# Fitting a nanobody to a DUF3194 domain-containing protein

The target is a DUF3194 domain-containing protein from an unclassified *Rathayibacter*.

Target sequence: MQQMTHASATFTTTDEVCAALLAFVGSIDAGGPSESVAVPALRVDGQAMKVRMTLNADSAFVVVPVDADPQDENALAAASALAVDELRGRTENHR

The binder is a nanobody, numbered sequentially along the chain shown.

Starting binder sequence: QVQLQESGGGLVQPGGSLRLSCAASGTIISRLNMGWYRQAPGKERELVASINSDGDTAYAESVEGRFTISRDNVKNTLYLQMNSLKPEDTAMYYCRDLNGDSWGQGTQVTVSS

Structure prediction before any mutation:
């Protein structure tokens, strides 16, 4: 799993969501409008949630790999599949 | 080895309901992360519902509250209950192991007045 920081907010998500989110941000046109996204995550306290954020071409993330137990990864698996599929579709639409 | 067969599609009026079935062989679906995808004409396939091995579910926003994914472990069958159907739900529907490469032939759902 990956711990991601955007602005002053930190959350932990799956490797697949992290990769899809970074690819999505990289696909946003410079000077283009901001885009809203929602991704599945674990809070710093370990509670599952959906993190919503507004991104543009200048958005930056700090990403740190973290060890995850199988229960945390499985708890996000269904929502991660949905988020990855949506982010990949939106990334493709920027081309 | 893994074989998935979708059924239960058809022509339905807006506001109607359908239940799709996905019969599986060569695997045990209760051990897998499974999903329902759809592909409308001229569009890419999209995942609309998923279920993990523990029974946790997730849905695309466009279908949340209207669609329900479930499974019957005795029949080794995955289901998608679709209620309050809209013309935008018209698509070929596919079940799939989210970690696998196998696709079924799909079942057509057409929502038209």
């Amino acid at each position: 799993m990956q711990q991601m920081t955007h602005a002053s907010a930190t959350f932990t998500t799956t490797d697949e969501v992290c990769a899809a989110l970074l690819a999505f941000v990289g696909s946003i046109d410079a000077g283009g409008p901001s885009e809203s996204v929602a991704v599945p995550a674990l809070r710093v306290d370990g509670q599952a949630m959906k993190v919503r954020m507004t991104l543009n071409a200048d958005s930056a993330f700090v990403v740190v790999p973290v060890d995850a137990d199988p229960q945390d990864e499985n708890a996000l698996a269904a929502a991660s599949a949905l988020a990855v599929d949506e982010l990949r579709g939106r990334t493709e639409n920027h081309r | 080895q893994v074989q998935l067969q979708e059924s239960g599609g058809g022509l339905v009026q807006p506001g109607g309901s359908l239940r799709l079935s996905c019969a599986a062989s060569g695997t045990i679906i209760s051990r897998l992360n499974m999903g329902w995808y759809r592909q409308a004409p001229g569009k890419e396939r999209e995942l609309v519902a998923s279920i993990n091995s523990d029974g946790d579910t997730a849905y695309a926003e466009s279908v949340e509250g209207r669609f329900t994914i479930s499974r019957d472990n005795v029949k080794n069958t995955l289901y998608l209950q679709m209620n309050s159907l809209k013309p935008e739900d018209t698509a070929m529907y596919y079940c799939r192991d989210l970690n696998g490469d196998s696709w079924g032939q799909g079942t057509q759902v057409t929502v038209s007045s």

Every structure and every effect described here is computed, by comparing how a prediction model rates the modelled interfaces; nothing has been measured.

## CDR2 against the alanine-rich helix

Trial 1 is S50N, in the binder's CDR2. The variant underperforms the parent in silico by a wide margin. A swap is carried forward only when it outperforms the parent, so S50 stays. In the parent, the S50 side chain hydrogen-bonds to the backbone of the target's A78 and rests against that alanine. With N50, the model no longer settles on a trustworthy placement. Asparagine can also hydrogen-bond, so its larger size is the likelier problem.

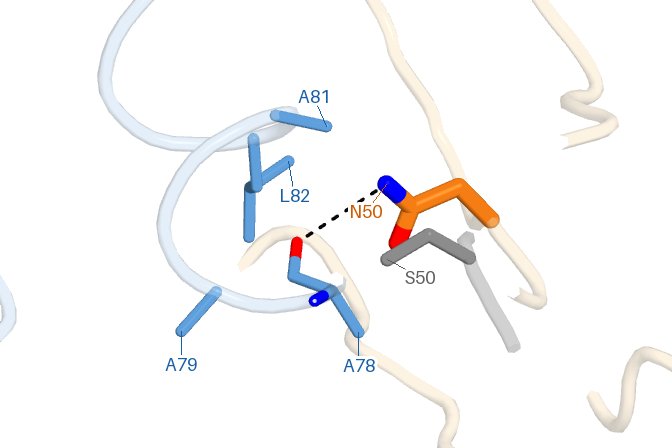
S50N, with the old side chain in gray, the new one in orange, and the target's A78, A79, A81 and L82 in blue. Each close-up shows one of several predicted models, with close polar atoms joined by dashes; a bond that most other predictions lack is treated as absent in the text.

Trial 2 is N52R, two positions along the same loop. In silico, it falls far short of the parent and is dropped. N52 uses its side chain to hydrogen-bond to the backbone of the target's N74. Arginine is much longer and carries a positive charge, and the variant gives no reliable pose in which to see what R52 would do. Its bulk, its charge or both may be unwelcome here.

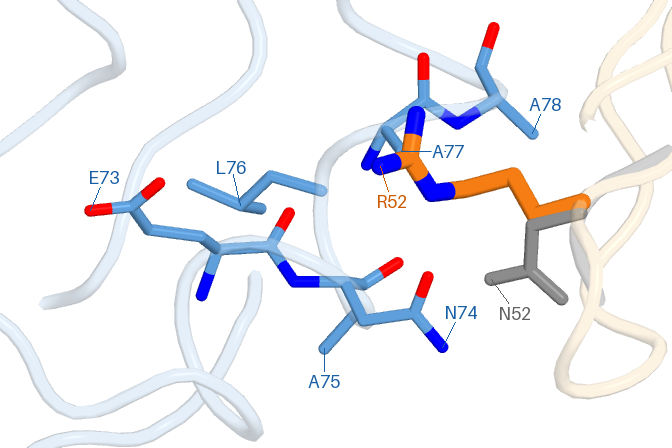
N52R, laid onto the earlier design's pose, with the target's E73, N74, A75, L76, A77 and A78.

## CDR1 and the neighbouring CDR2 positions

Trial 3 is R31L, in CDR1. It underperforms heavily in silico, and the parent keeps R31. This is a puzzling result, because R31 makes no lasting contact with the target in the parent. The swap exchanges a charged side chain for a greasy one, and the predicted placement becomes unreliable. The contacts do not explain why.

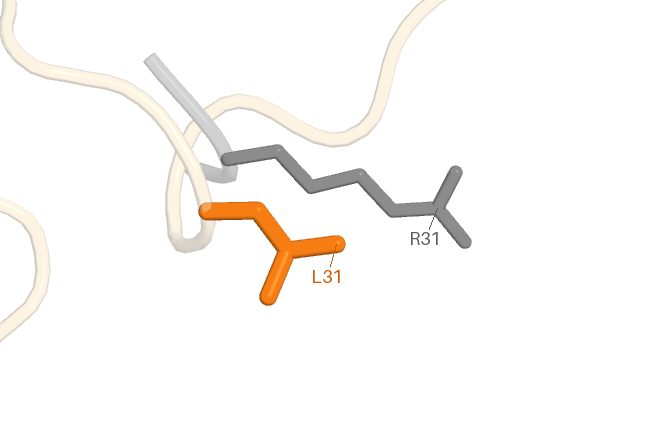
R31L, with no target residue close enough to be drawn.

Trial 4 is D56T, back in CDR2. The parent outperforms it by a large margin in silico. D56 only grazes the target's N74, A75 and A78, so no strong contact is there to lose. The swap does remove a negative charge, which may matter, but with T56 the model offers no dependable pose to test that idea.

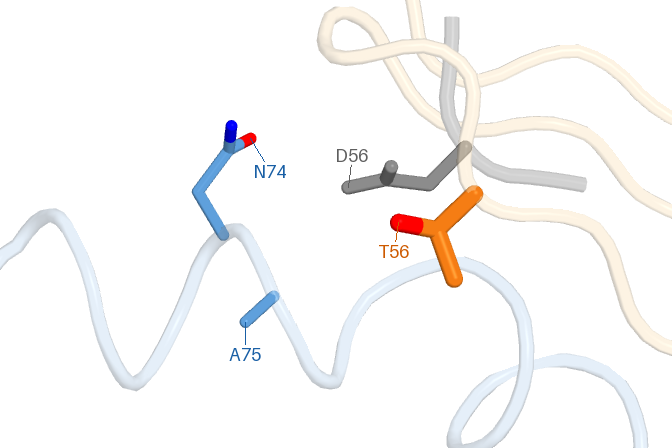
D56T, with the target's N74 and A75.

Trial 5 is Y59E, near the end of CDR2. Computed performance drops sharply, and Y59 is retained. In the parent, Y59 lightly touches the target's L82. Glutamate replaces an aromatic ring with a negative charge, a poor match for a greasy leucine, and the binder's placement is no longer predicted with confidence.

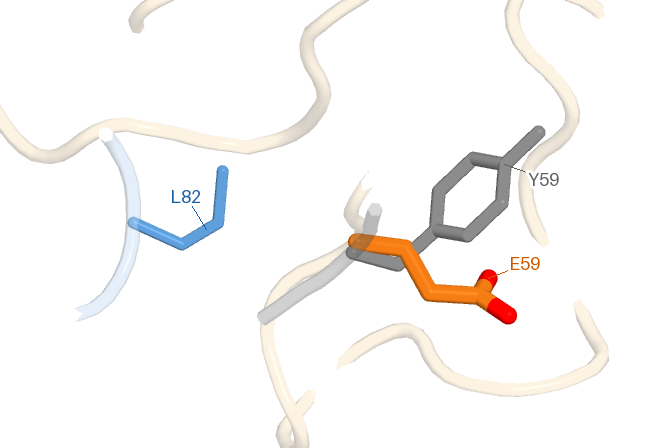
Y59E, laid onto the earlier design's pose, with the target's L82.

Trial 6 is S50T, at the position tested in trial 1. This variant, too, underperforms the parent by a wide margin in silico. Threonine keeps the hydroxyl group that serine uses to reach the backbone of the target's A78, and adds only a little bulk. Even so, the pose becomes untrustworthy. Alongside S50N, this suggests that space around position 50 is tight.

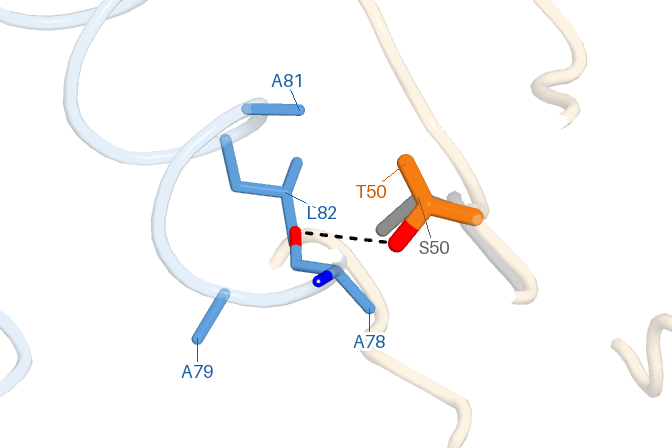
S50T, with the target's A78, A79, A81 and L82.

Trial 7 is S53Q, also in CDR2. Set against the parent, it does far worse in silico and goes no further. S53 makes only slight contact with the target's N74. Glutamine is still polar but considerably longer, and the model cannot place the variant with any certainty. The extra length may be hard to fit.

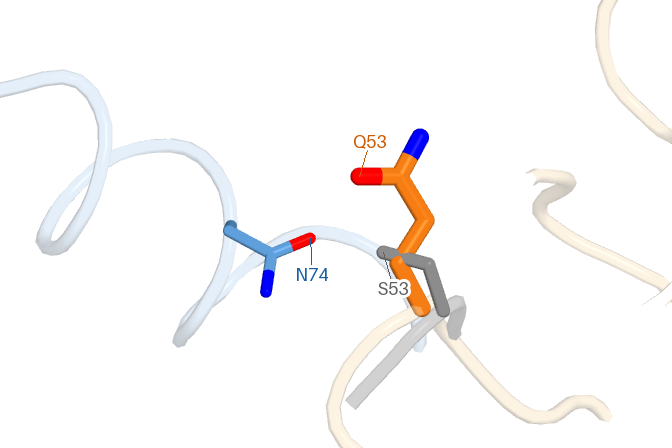
S53Q, with the target's N74.

Trial 8 is N52D, at the position tested in trial 2. Again the parent outperforms the variant by a large margin in silico. Aspartate is close to asparagine in size but negatively charged, and no reliable pose emerges. As R52 and D52 carry opposite charges and both fail in the predictions, a neutral side chain may be what suits the place beside the target's N74 backbone.

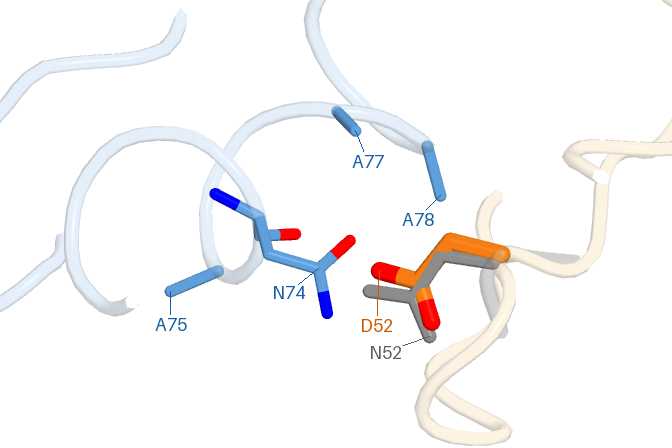
N52D, laid onto the earlier design's pose, with the target's N74, A75, A77 and A78.

## CDR3 and the CDR2 edge

Trial 9 is N99R, in CDR3. It outperforms the parent in silico, so R99 is carried forward and the design containing it becomes the new parent. Neither N99 nor R99 holds a lasting contact with the target. What changes is next door: the binder's L98 now rests against the target's A81. That greasy contact may contribute, though the contacts give R99 itself no direct role.

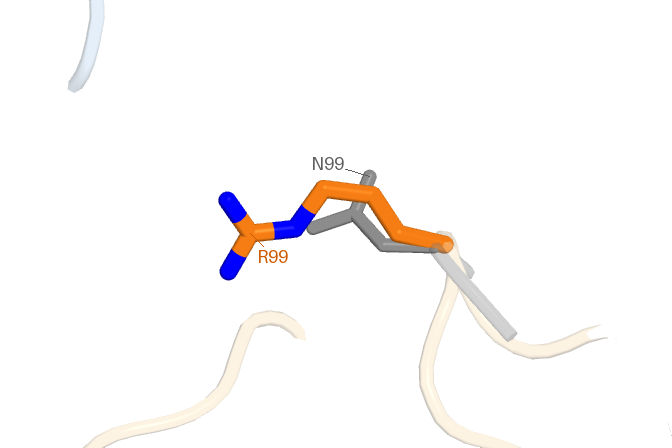
N99R, with no target residue close enough to be drawn.

Trial 10 is D56I, made on the parent that now carries R99. It underperforms in silico, and D56 stays. Both side chains merely brush the target's A75 and A78, so the greasy isoleucine gains no firmer hold on these alanines. Elsewhere, L98 loses its contact with the target's A81, which may be part of the cost, as may the lost negative charge.

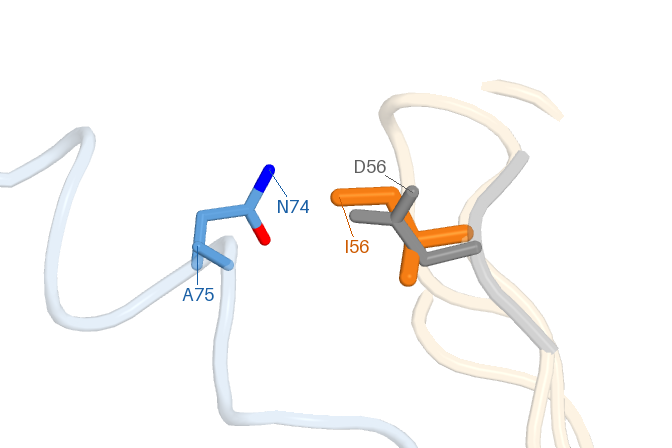
D56I, with the target's N74 and A75.

Trial 11 is Y59H. In silico, it performs about level with the parent, and since a tie is no gain, Y59 stays. Histidine touches the target's L82 as lightly as tyrosine does. Both side chains are aromatic, which may be why this swap is tolerated in the model when glutamate, tried on the earlier parent, is not.

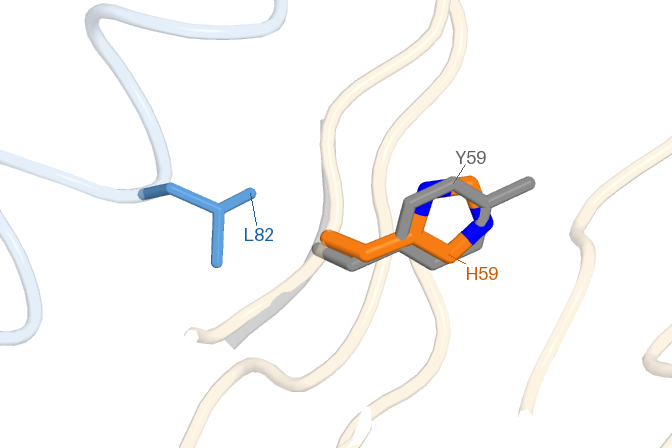
Y59H, with the target's L82.

Trial 12 is D56N. The variant underperforms the parent in silico and is set aside. Asparagine is nearly the same size as aspartate, and its light contact with the target's A75 and A78 is unchanged. The clearest difference is the missing negative charge, a loss shared with T56 and I56. The contacts do not show what that charge does.

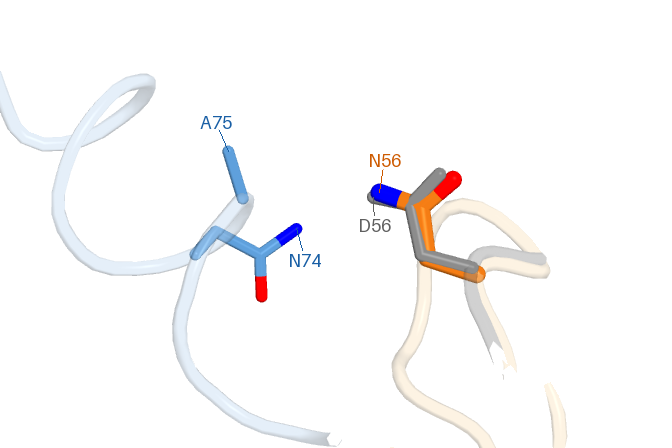
D56N, with the target's N74 and A75.

Trial 13 is Y59P. It trails the parent by a wide margin in silico, so Y59 remains. Proline has no aromatic ring to offer the target's L82, and it also stiffens the backbone. Either change could be to blame; the model finds no placement it can support.

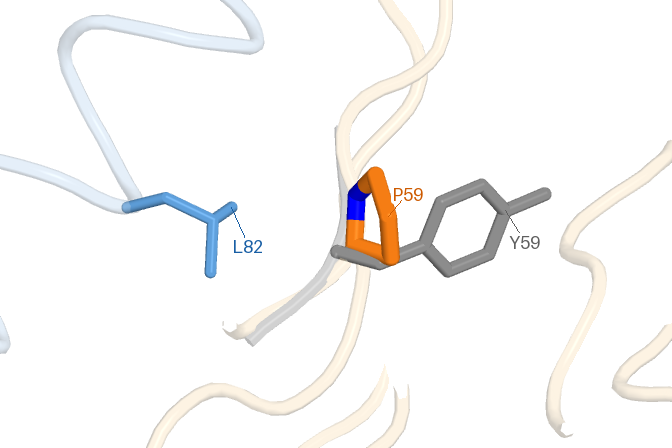
Y59P, with the target's L82.

Trial 14 is D54A, at the CDR2 position that follows S53. This one underperforms in silico, and D54 is kept. In the parent, D54 hydrogen-bonds to the target's N74. Alanine has no polar group with which to replace that bond and is left with only a faint touch on the same residue. The lost hydrogen bond is a reasonable explanation.

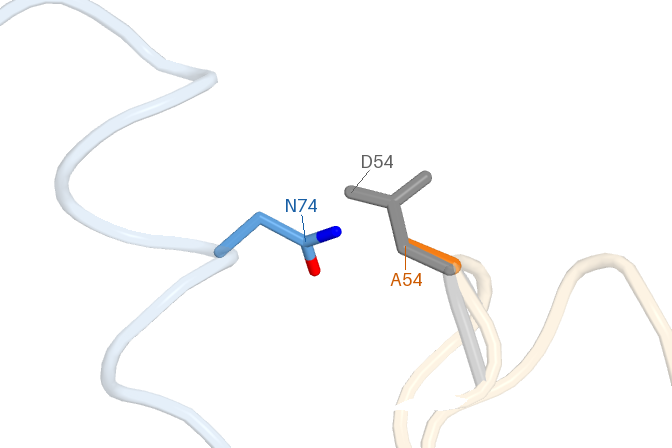
D54A, with the target's N74.

## CDR1 and CDR2 over the alanines

Trial 15 is N33Q, in CDR1. The parent outperforms it in silico, although the new contacts look richer. N33 just skims the target's N74 and A77, whereas Q33 hydrogen-bonds to the backbone of A77 and lies against that residue. At the same time, L98 comes away from the target's A81. The added contacts evidently do not make up for whatever is lost in the prediction.

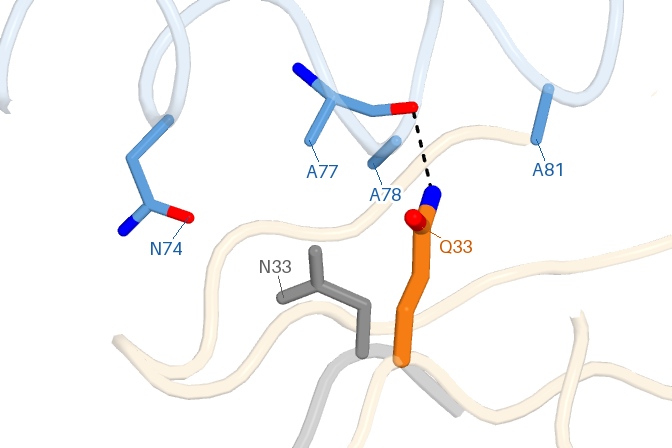
N33Q, with the target's N74, A77, A78 and A81.

Trial 16 is A58G, in CDR2. Its computed performance is far below the parent's, and A58 stays. That alanine sits against the target's A78, A79 and L82. Glycine has no side chain to fill the same space, and the binder's position is no longer well defined. Losing even this small greasy contact may be costly.

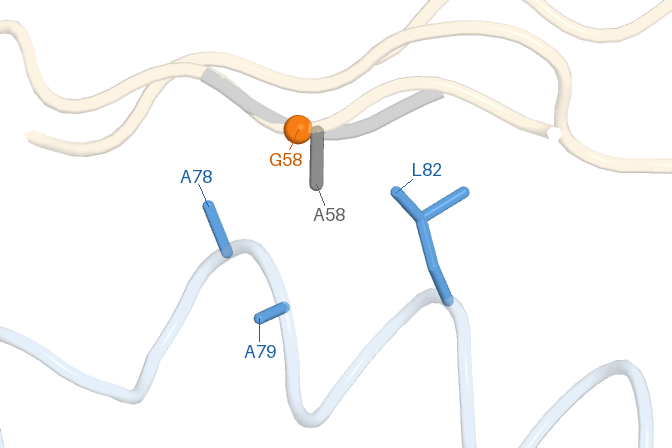
A58G, with the target's A78, A79 and L82.

Trial 17 is S50Q. It, too, underperforms heavily in silico, leaving S50 in place. Glutamine is polar but much larger than the serine that bonds to the backbone of the target's A78, and the pose is again unreliable. Threonine, asparagine and glutamine are all bigger than serine, so crowding remains the simplest reading.

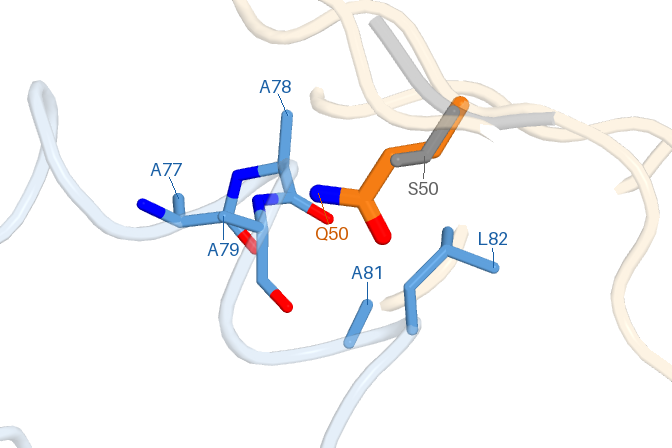
S50Q, laid onto the earlier design's pose, with the target's A77, A78, A79, A81 and L82.

Trial 18 is D56L. The parent comes out far ahead in silico. D56 has just a glancing contact with the target's A75 and A78, and leucine yields no pose worth trusting. Like the other swaps tried here, it removes the negative charge, but the contacts do not say why leucine fares so much worse than isoleucine.

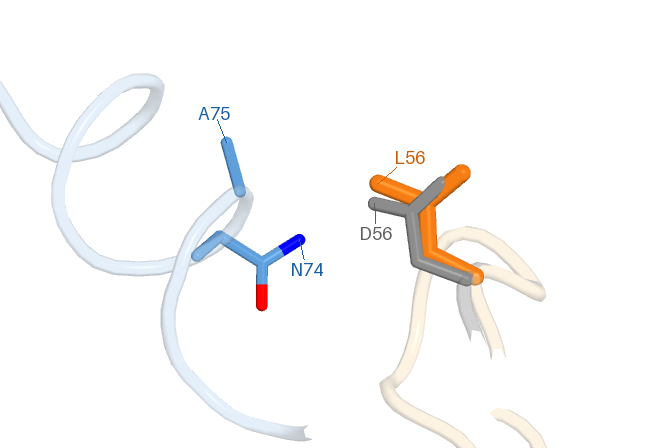
D56L, with the target's N74 and A75.

Trial 19 is N33L. It outperforms the parent in silico and is carried forward alongside R99. Where N33 only skims the target's N74 and A77, L33 lies snugly against A77 and A78. A greasy side chain suits these alanines, which may explain the gain. L98 again loses its contact with the target's A81, so that contact is not essential to a better prediction.

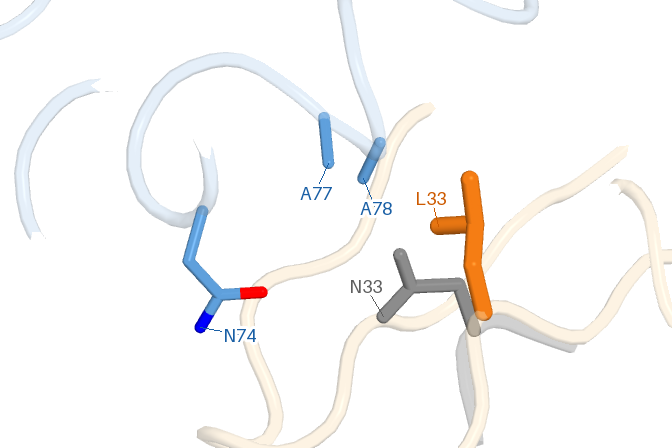
N33L, with the target's N74, A77 and A78.

## The assembled interface

The overall best design is the starting nanobody with N99R and N33L. It outperforms the start by a large margin in silico, though its modelled interface earns only moderate confidence.

Final binder sequence: QVQLQESGGGLVQPGGSLRLSCAASGTIISRLLMGWYRQAPGKERELVASINSDGDTAYAESVEGRFTISRDNVKNTLYLQMNSLKPEDTAMYYCRDLRGDSWGQGTQVTVSS

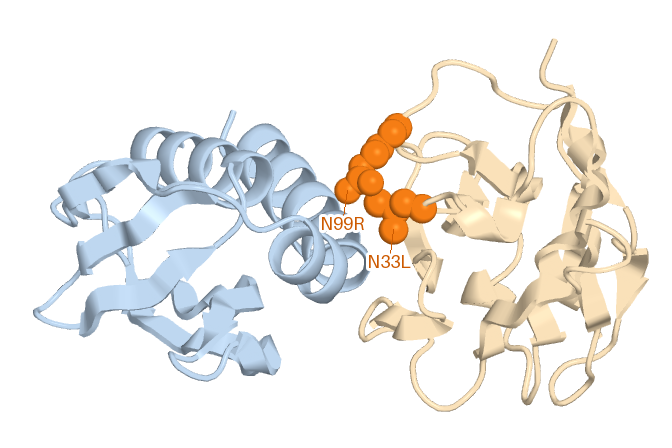
The whole final complex, with the target in pale blue, the binder in pale orange, and the side chains that differ from the start as orange spheres.

## What this target wants from a binder

The predictions favor a compact CDR2 lying along the target's alanine-rich helices. Position 50 calls for a small serine that can reach the backbone of A78; every larger side chain tried there does far worse. Position 52 favors neutral asparagine, bonded to the backbone of N74, over either charge. Around that same N74, the predictions support keeping D54 for its hydrogen bond and a short serine at 53, which also bonds to N74 in the final model.

Greasy contacts complete the surface. A58 fits against A78, A79 and L82, and glycine is a poor substitute. L33 suits A77 and A78 better than either polar side chain tried. Framework residue L47, never varied, sits against A81, L82 and D85, and its backbone hydrogen-bonds to D85, so it is sensible to leave it alone. Near L82, position 59 favors an aromatic ring, either tyrosine or histidine, over glutamate or proline.

Some preferences are clearer than their causes. Aspartate at 56 outperforms all four uncharged replacements, yet hardly meets the target. R31 and R99 are also favored without lasting contacts of their own. The advice is to avoid bulk at 50, charge at 52 and the loss of the acid at 56, and to treat a new hydrogen bond with caution: Q33 gains one and still underperforms in silico.